Side-chain replacements in a minibinder against a Streptomyces metallo-hydrolase

The target is an MBL fold metallo-hydrolase from Streptomyces, or possibly one domain of it. Its site is a face of largely hydrophobic strands, bordered by loops rich in glycine and charged residues. All complexes described here are models, and the binding outcomes are predicted from them rather than measured.

Target sequence: GDLTLEGHTFELKGGPAGLPDRHYLWQAESRALLGGVLLFQQEHVWVADTPTPDDRAAWIDLLDEMAALAPELVVPGHRLPGTAADASAITATRAYLTAFEEELGKAADGAALTEALVKRYPDNGMLIAAQIGAKVAKGEMKWG

Starting binder sequence: MSERSIEEIDRRVGGSLTEADRERLRRELRDYRLVSSDEAPIPSGRVLVFFVAESPSGRYAVAVFLREPSDERRPLAAMAIVRFR

This is the structural model for those sequences.
Amino acid sequence: GDLTLEGHTFELKGGPAGLPDRHYLWQAESRALLGGVLLFQQEHVWVADTPTPDDRAAWIDLLDEMAALAPELVVPGHRLPGTAADASAITATRAYLTAFEEELGKAADGAALTEALVKRYPDNGMLIAAQIGAKVAKGEMKWG
Amino acid sequence: MSERSIEEIDRRVGGSLTEADRERLRRELRDYRLVSSDEAPIPSGRVLVFFVAESPSGRYAVAVFLREPSDERRPLAAMAIVRFR
């Protein structure tokens, strides 16, 4: 799936079986990666739409695919204003998802998981994403 | 998209938005708000300009422009809009 602008190609990548609606754009000439909903920087990651460990693992696989492209410009769909547009968004999103799985395994319920995520990421915006994501992952809420 | 955001896009692309481009932005990104912009040069010396926009429901779109180098007096080459679901 490609987009062409005056002969310059943007590759539509992603959309694996576990995340069929999750795509990003790659422009090889400029080494620009447009991460859309896959990349979060200094915001709690919205995981309510990826409620299972398998979905979140597929997300990590996409992040590893992105990192392997060695992008120079990385534009997340979700970021706190003023954050850099570089590969750190890929690293940050991956680290958050890894931390989410770790804390999910320890927390007794959604409230405990939310508290743990806030303690690990006290400066992240979008607290509601942590609150809802934690409840969904603990089976206390359905999303979608 | 607000007229203020369209004017900001026009400024960033060198004053080269056509009325057709403006109408596409109004129509296709009607309720979207401009969130960020970034530029990436390409080997030919042209510049890709990316405008990220967000709908009230949290959906994202990118308007992509190809801008000539600032020392040339050519109009904007093209605009493409990509909406992510």
């Amino acid at each position: 799936g490609d987009l062409t602008l005056e002969g310059h190609t943007f590759e539509l990548k992603g959309g694996p079986a576990g995340l069929p609606d999750r795509h990003y754009l790659w422009q090889a000439e400029s080494r620009a990666l447009l991460g859309g909903v896959l990349l979060f920087q200094q915001e709690h990651v919205w995981v309510a739409d990826t409620p299972t460990p398998d979905d979140r693992a597929a997300w990590i696989d996409l992040l590893d695919e992105m990192a392997a492209l060695a992008p120079e410009l990385v534009v997340p769909g979700h970021r706190l204003p003023g954050t850099a547009a570089d590969a750190s968004a890929i690293t940050a999103t991956r680290a958050y998802l890894t931390a989410f799985e770790e804390e999910l395994g320890k927390a007794a319920d959604g409230a405990a998981l939310t508290e743990a995520l806030v303690k690990r990421y006290p400066d992240n915006g979008m607290l509601i994403a942590a609150q809802i994501g934690a409840k969904v992952a603990k089976g206390e809420m359905k999303w979608g | 998209m607000s007229e203020r955001s369209i004017e900001e896009i026009d400024r960033r692309v060198g004053g080269s938005l056509t009325e057709a481009d403006r109408e596409r932005l109004r129509r296709e990104l009607r309720d979207y708000r401009l969130v960020s912009s970034d530029e990436a040069p390409i080997p030919s010396g042209r510049v890709l300009v990316f405008f990220v926009a967000e709908s009230p429901s949290g959906r994202y779109a990118v308007a992509v422009f190809l801008r000539e180098p600032s020392d040339e007096r050519r109009p904007l080459a093209a605009m493409a809009i990509v909406r992510f679901r």

The 85-residue binder lays four strands against this face. Each mutant is built from, and compared with, the best design so far, called the reference. Replacements always refer to the binder.

Mutant 1. I42N/F50L alters two strands of the starting design. I42 touches target H8, E29 and S30, while F50 rests on target F10, A32, L34 and L73. Computed binding goes down, and the mutant cannot be placed reliably on the target. Both replacements remove nonpolar surface, which may loosen the interface, but their effects cannot be separated.

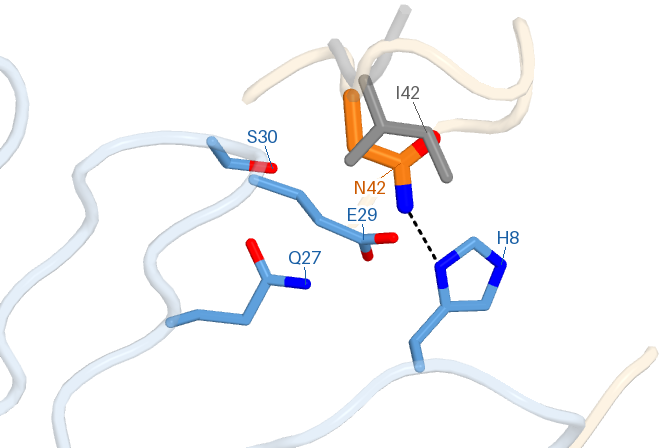
I42N near target H8, Q27, E29 and S30, with the old side chain gray, the new one orange and target residues blue. Each close-up shows one of several predicted models, with close polar atoms joined by dashes; the text goes by what most predictions agree on, which may be fewer bonds.

Mutant 2. Y60V replaces a third-strand tyrosine that contacts target V37, G77 and H78, hydrogen bonding to H78 and the G77 backbone. Predicted binding is greatly improved, and this becomes the reference. Valine reaches the same residues without those bonds, while binder R46 and the binder G58 backbone gain hydrogen bonds to target H8 and H78, respectively. A compact side chain probably lets the binder settle better against these loops.

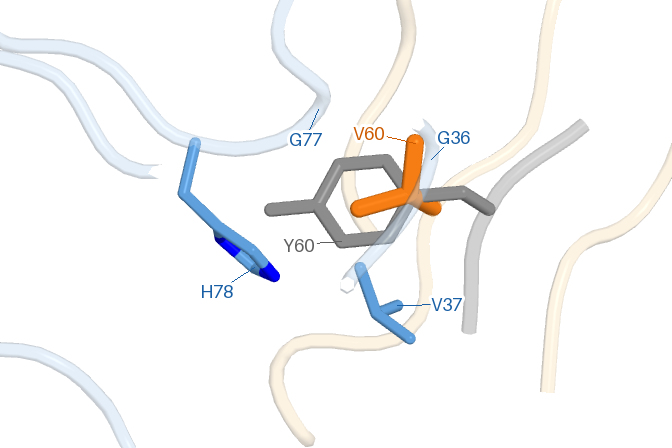
Y60V with target G36, V37, G77 and H78.

Mutant 3. D38R reverses the charge of a first-strand residue that touches target L73 and forms a salt bridge with target R79. The replacement is expected to reduce affinity sharply. Arginine contacts target L73, V75 and A85, but brings its positive charge close to R79, probably turning attraction into repulsion.

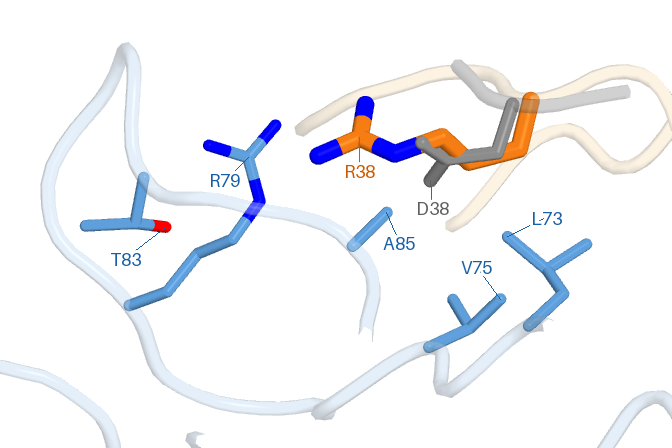
D38R with target L73, V75, R79, T83 and A85.

Mutant 4. E39W changes the next residue, which only grazes target L73. The mutant underperforms in silico. Tryptophan makes equally marginal contact, so the interface offers no clear explanation.

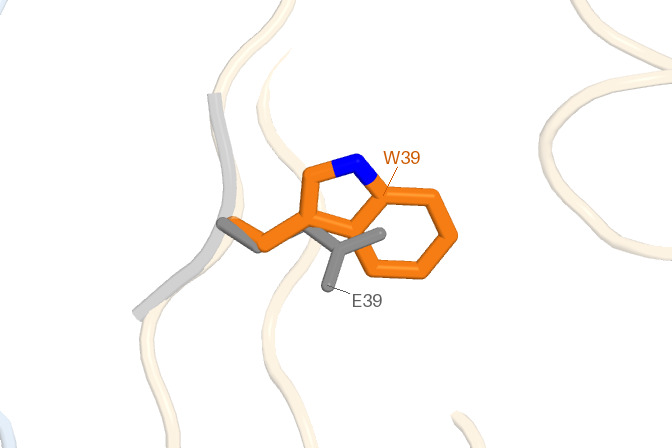
E39W, with no target residue close enough to be drawn.

Mutant 5. V64I adds a carbon to a third-strand residue lying against target L5 and F10. Computed binding goes up, and V64I joins Y60V in the reference. Isoleucine keeps both partners and also reaches target L34, while binder S36 now meets target R79. The longer side chain likely fills the hydrophobic patch better while keeping the beta branching that suits a strand.

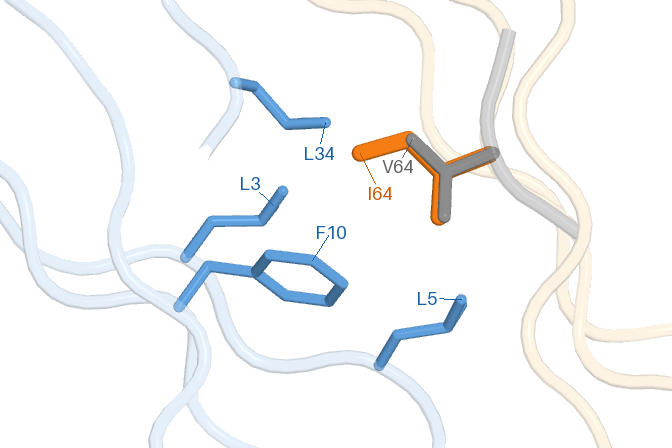
V64I with target L3, L5, F10 and L34.

Mutant 6. P56E/V60P changes a loop proline with no lasting target contact and the valine beside target V37, G77 and H78. Predicted binding is essentially unchanged, and the reference stays. E56 also remains clear of the target, while P60 keeps the valine's partners and adds target G36. This fits the idea that position 60 suits a compact nonpolar residue.

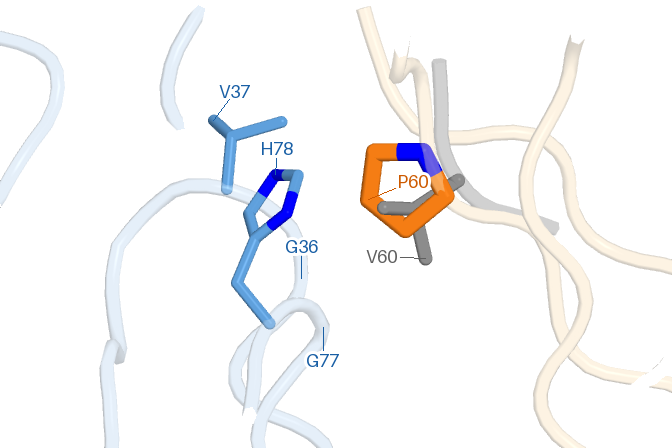
V60P with target G36, V37, G77 and H78.

Mutant 7. A80K lengthens a fourth-strand residue that touches target L3. The mutant performs about as well as the reference in silico and is not kept. Lysine contacts target L3 and L5, presumably through its hydrocarbon stem, but binder I64 loses target L34. The gain and loss may cancel.

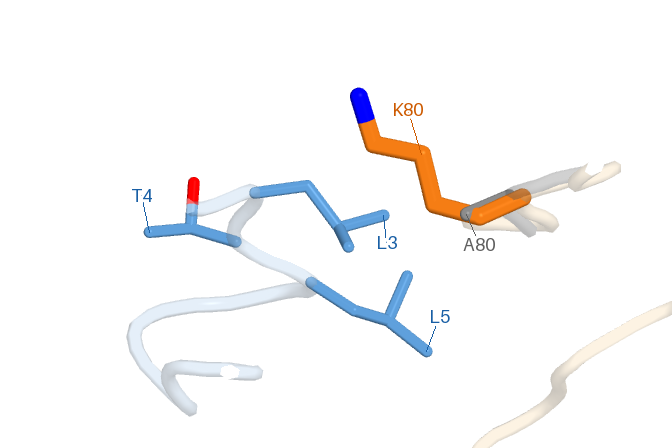
A80K with target L3, T4 and L5.

Mutant 8. F84L replaces a loop phenylalanine near the binder's C terminus, which in the reference lies against target G36. Computed binding falls steeply, and the model finds no dependable arrangement for the complex. A flat ring may cover the exposed backbone at glycine in a way that leucine cannot, although that contact alone hardly explains so large an effect.

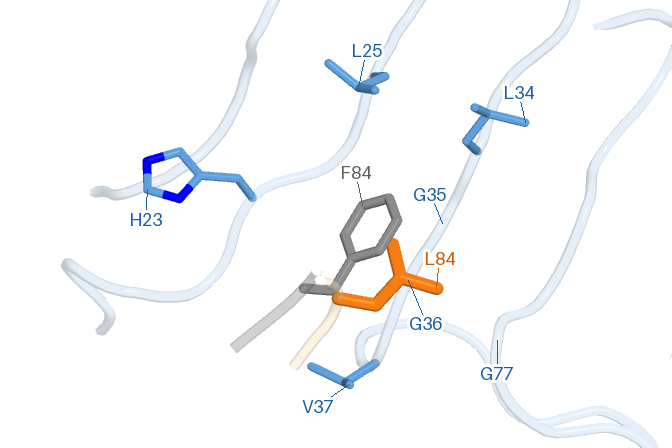
F84L, overlaid on the reference pose, with target H23, L25, L34, G35, G36, V37 and G77.

Mutant 9. D38F/E39Q neutralizes two acids. D38 touches target L73 and V75 and pairs with target R79, while E39 merely brushes L73. The pair is expected to reduce affinity. F38 contacts target L73, V75, R79 and A85, and Q39 stays marginal. Wider packing apparently fails to repay the lost salt bridge, though E39Q may contribute to the decline.

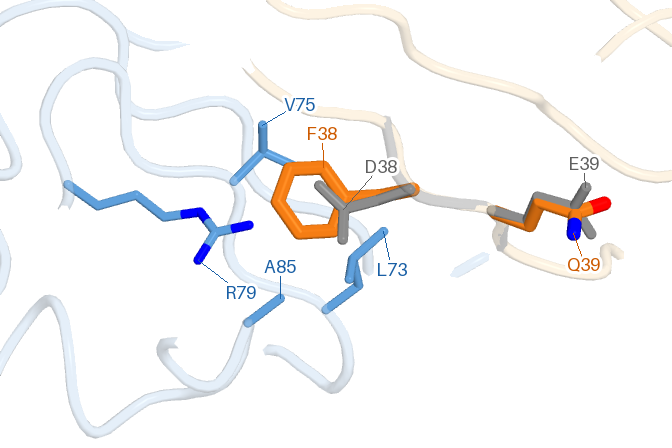
D38F/E39Q with target L73, V75, R79 and A85.

Mutant 10. L48T/A80Y changes a second-strand leucine lying against target F10 and Q27, together with the alanine at target L3. Predicted binding is reduced. T48 keeps both partners and hydrogen bonds to Q27, and Y80 touches target L3 and L5, but binder I64 loses L5. Threonine may cover F10 less well, or tyrosine may crowd its neighbors.

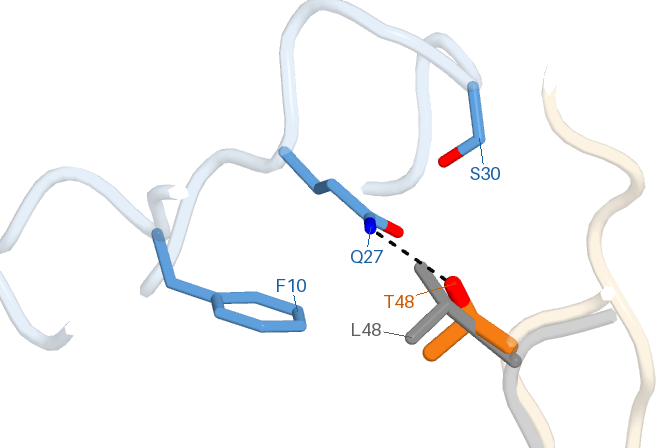
L48T with target F10, Q27 and S30.

Mutant 11. A78G removes a fourth-strand methyl group that touches target L5 and E6. Computed binding stays about level, and the reference is retained. Glycine keeps only a faint contact with L5, suggesting that the methyl group contributes little.

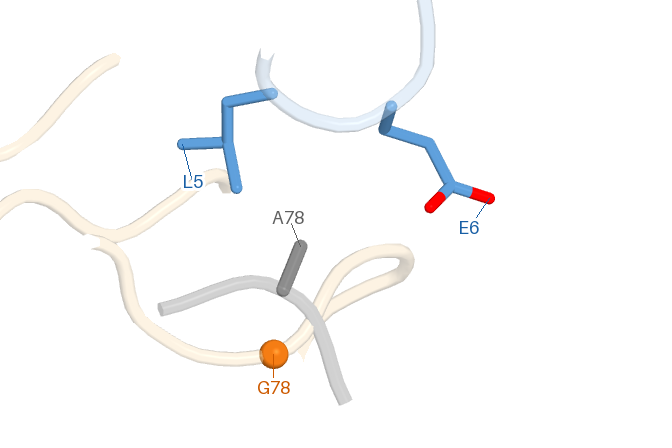
A78G with target L5 and E6.

Mutant 12. I42T puts a smaller, polar residue in place of the isoleucine touching target H8 and E29. Predicted binding is practically unchanged, so I42 stays. Threonine retains H8 and loses E29. This polar rim of the site seems not to need a large hydrophobic partner.

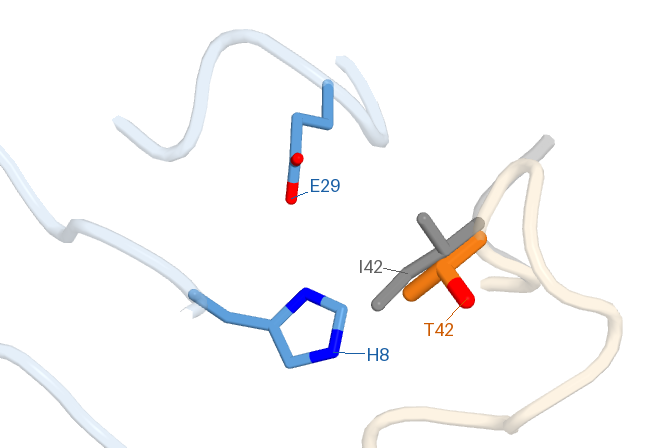
I42T with target H8 and E29.

Mutant 13. A40M/L48V enlarges a first-strand alanine that skims target S30, A32 and L73, and shortens the leucine at target F10 and Q27. The mutant underperforms badly in silico, and its position on the target becomes uncertain. Methionine may lack room, or valine may leave a gap over F10; either could be responsible.

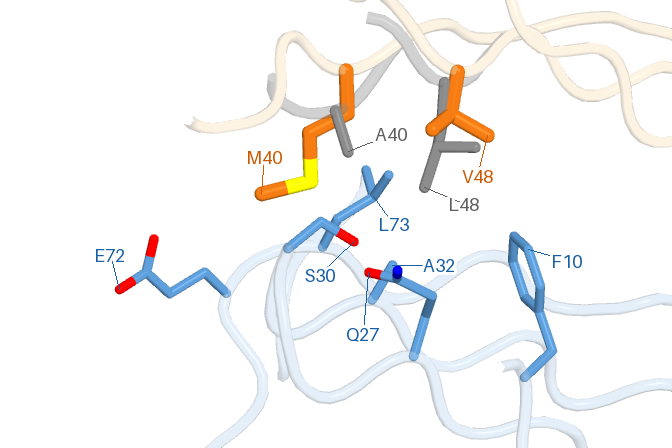
A40M/L48V with target F10, Q27, S30, A32, E72 and L73.

Mutant 14. L48R replaces the same leucine at target F10 and Q27, this time alone. Computed binding goes down markedly. Arginine keeps both partners and adds target H8, but binder S36, D38 and L66 lose contacts with target R79, L73 and H8, respectively. A long, charged side chain probably fits poorly beside the F10 ring and disturbs the surrounding packing.

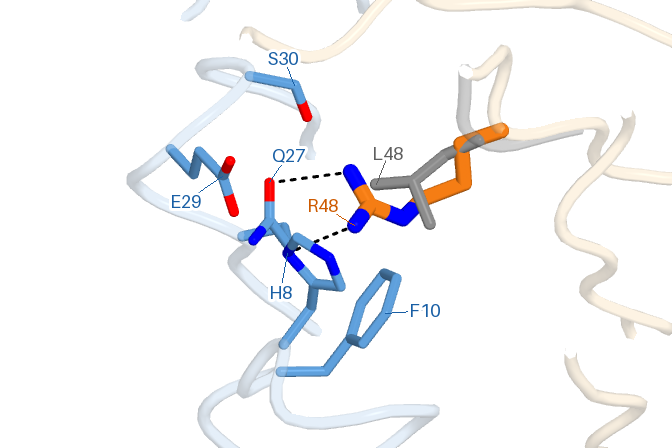
L48R with target H8, F10, Q27, E29 and S30.

Mutant 15. D21Y/V82Y changes binder D21, a second-helix residue with no persistent target contact, and fourth-strand V82, which touches target L25. The mutant outperforms the reference in silico, and both replacements are carried forward. Y21 stays away from the target, whereas Y82 spans target L12 and L25, and binder V62 and L66 gain contacts with target L34 and L5, respectively. Broader coverage of the leucines is a plausible cause, but neither replacement is tested alone.

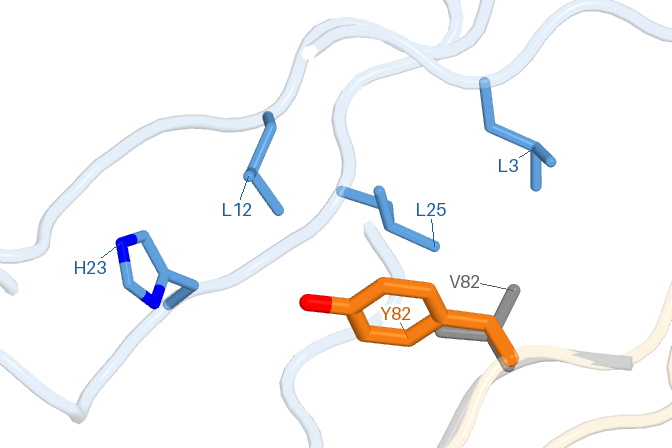
V82Y with target L3, L12, H23 and L25.

Mutant 16. D38H/V60P replaces the aspartate that touches target L73 and V75 and pairs with R79, along with the valine at target V37, G77 and H78. Predicted binding is reduced. H38 keeps L73 and V75 but forms no salt bridge, and P60 trades H78 for target G36. Since proline is tolerated in mutant 6, the missing charge is the likelier cause.

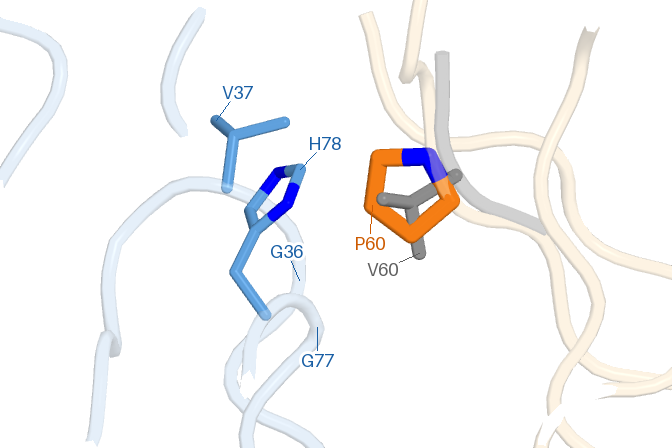
V60P with target G36, V37, G77 and H78.

Mutant 17. S36F enlarges a first-strand serine that touches target R79. The replacement is expected to reduce affinity. Phenylalanine contacts target V75 as well as R79, and the binder G58 backbone regains a hydrogen bond to target H78. However, binder R46 loses its bond to target H8, and binder V52 leaves target G77. The ring may shift the binder at a cost to these distant contacts.

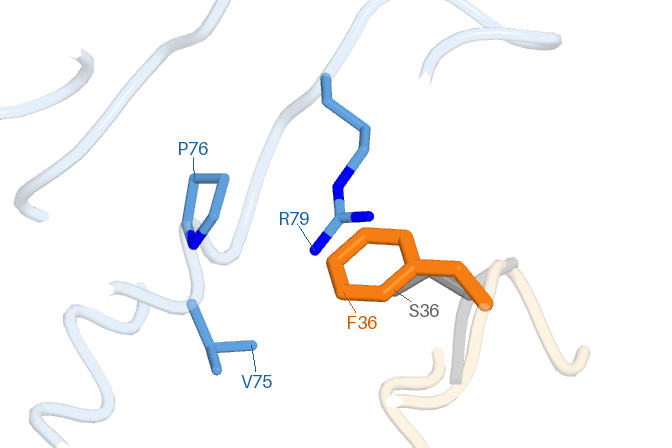
S36F with target V75, P76 and R79.

The best design is mutant 15, which carries D21Y/Y60V/V64I/V82Y. Its interface is modeled with confidence, and its predicted binding is greatly improved over the start.

Final binder sequence: MSERSIEEIDRRVGGSLTEAYRERLRRELRDYRLVSSDEAPIPSGRVLVFFVAESPSGRVAVAIFLREPSDERRPLAAMAIYRFR

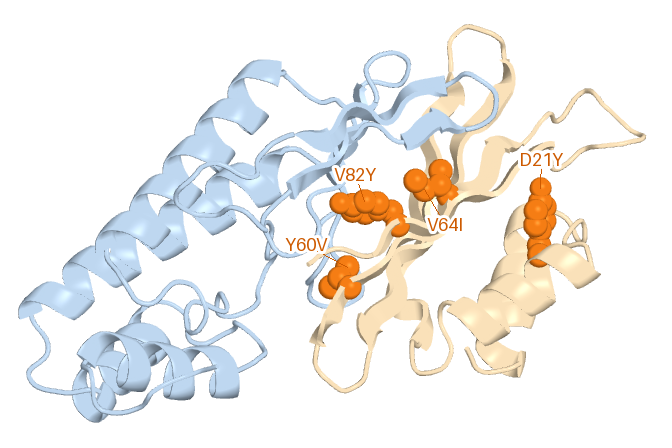
The final complex, with the target pale blue, the binder pale orange and side chains that differ from the start as orange spheres.

The predictions favor a binder that covers the target's strands with well-fitted hydrophobic side chains. At the center, binder L48, F50 and I64 surround target F10, with isoleucine preferred to valine at 64. Position 60 does best with a compact nonpolar residue against the target's V37 and G77 loops, and position 84 prefers phenylalanine to leucine. Tyrosine at 82, reaching target L12 and L25, is supported only in combination with D21Y.

At the rim, the predictions favor aspartate at binder position 38 opposite target R79, since every mutant lacking it fares worse. The final model also pairs binder R74 with target E6 and binder R85 with target D21, though neither salt bridge is tested. Positions 42, 78 and 80 tolerate some variation. The choices to avoid are arginine at 38 or 48, leucine at 84, and large aromatic residues at 36, 39 or 60. On this target, touching more residues does not by itself improve predicted binding.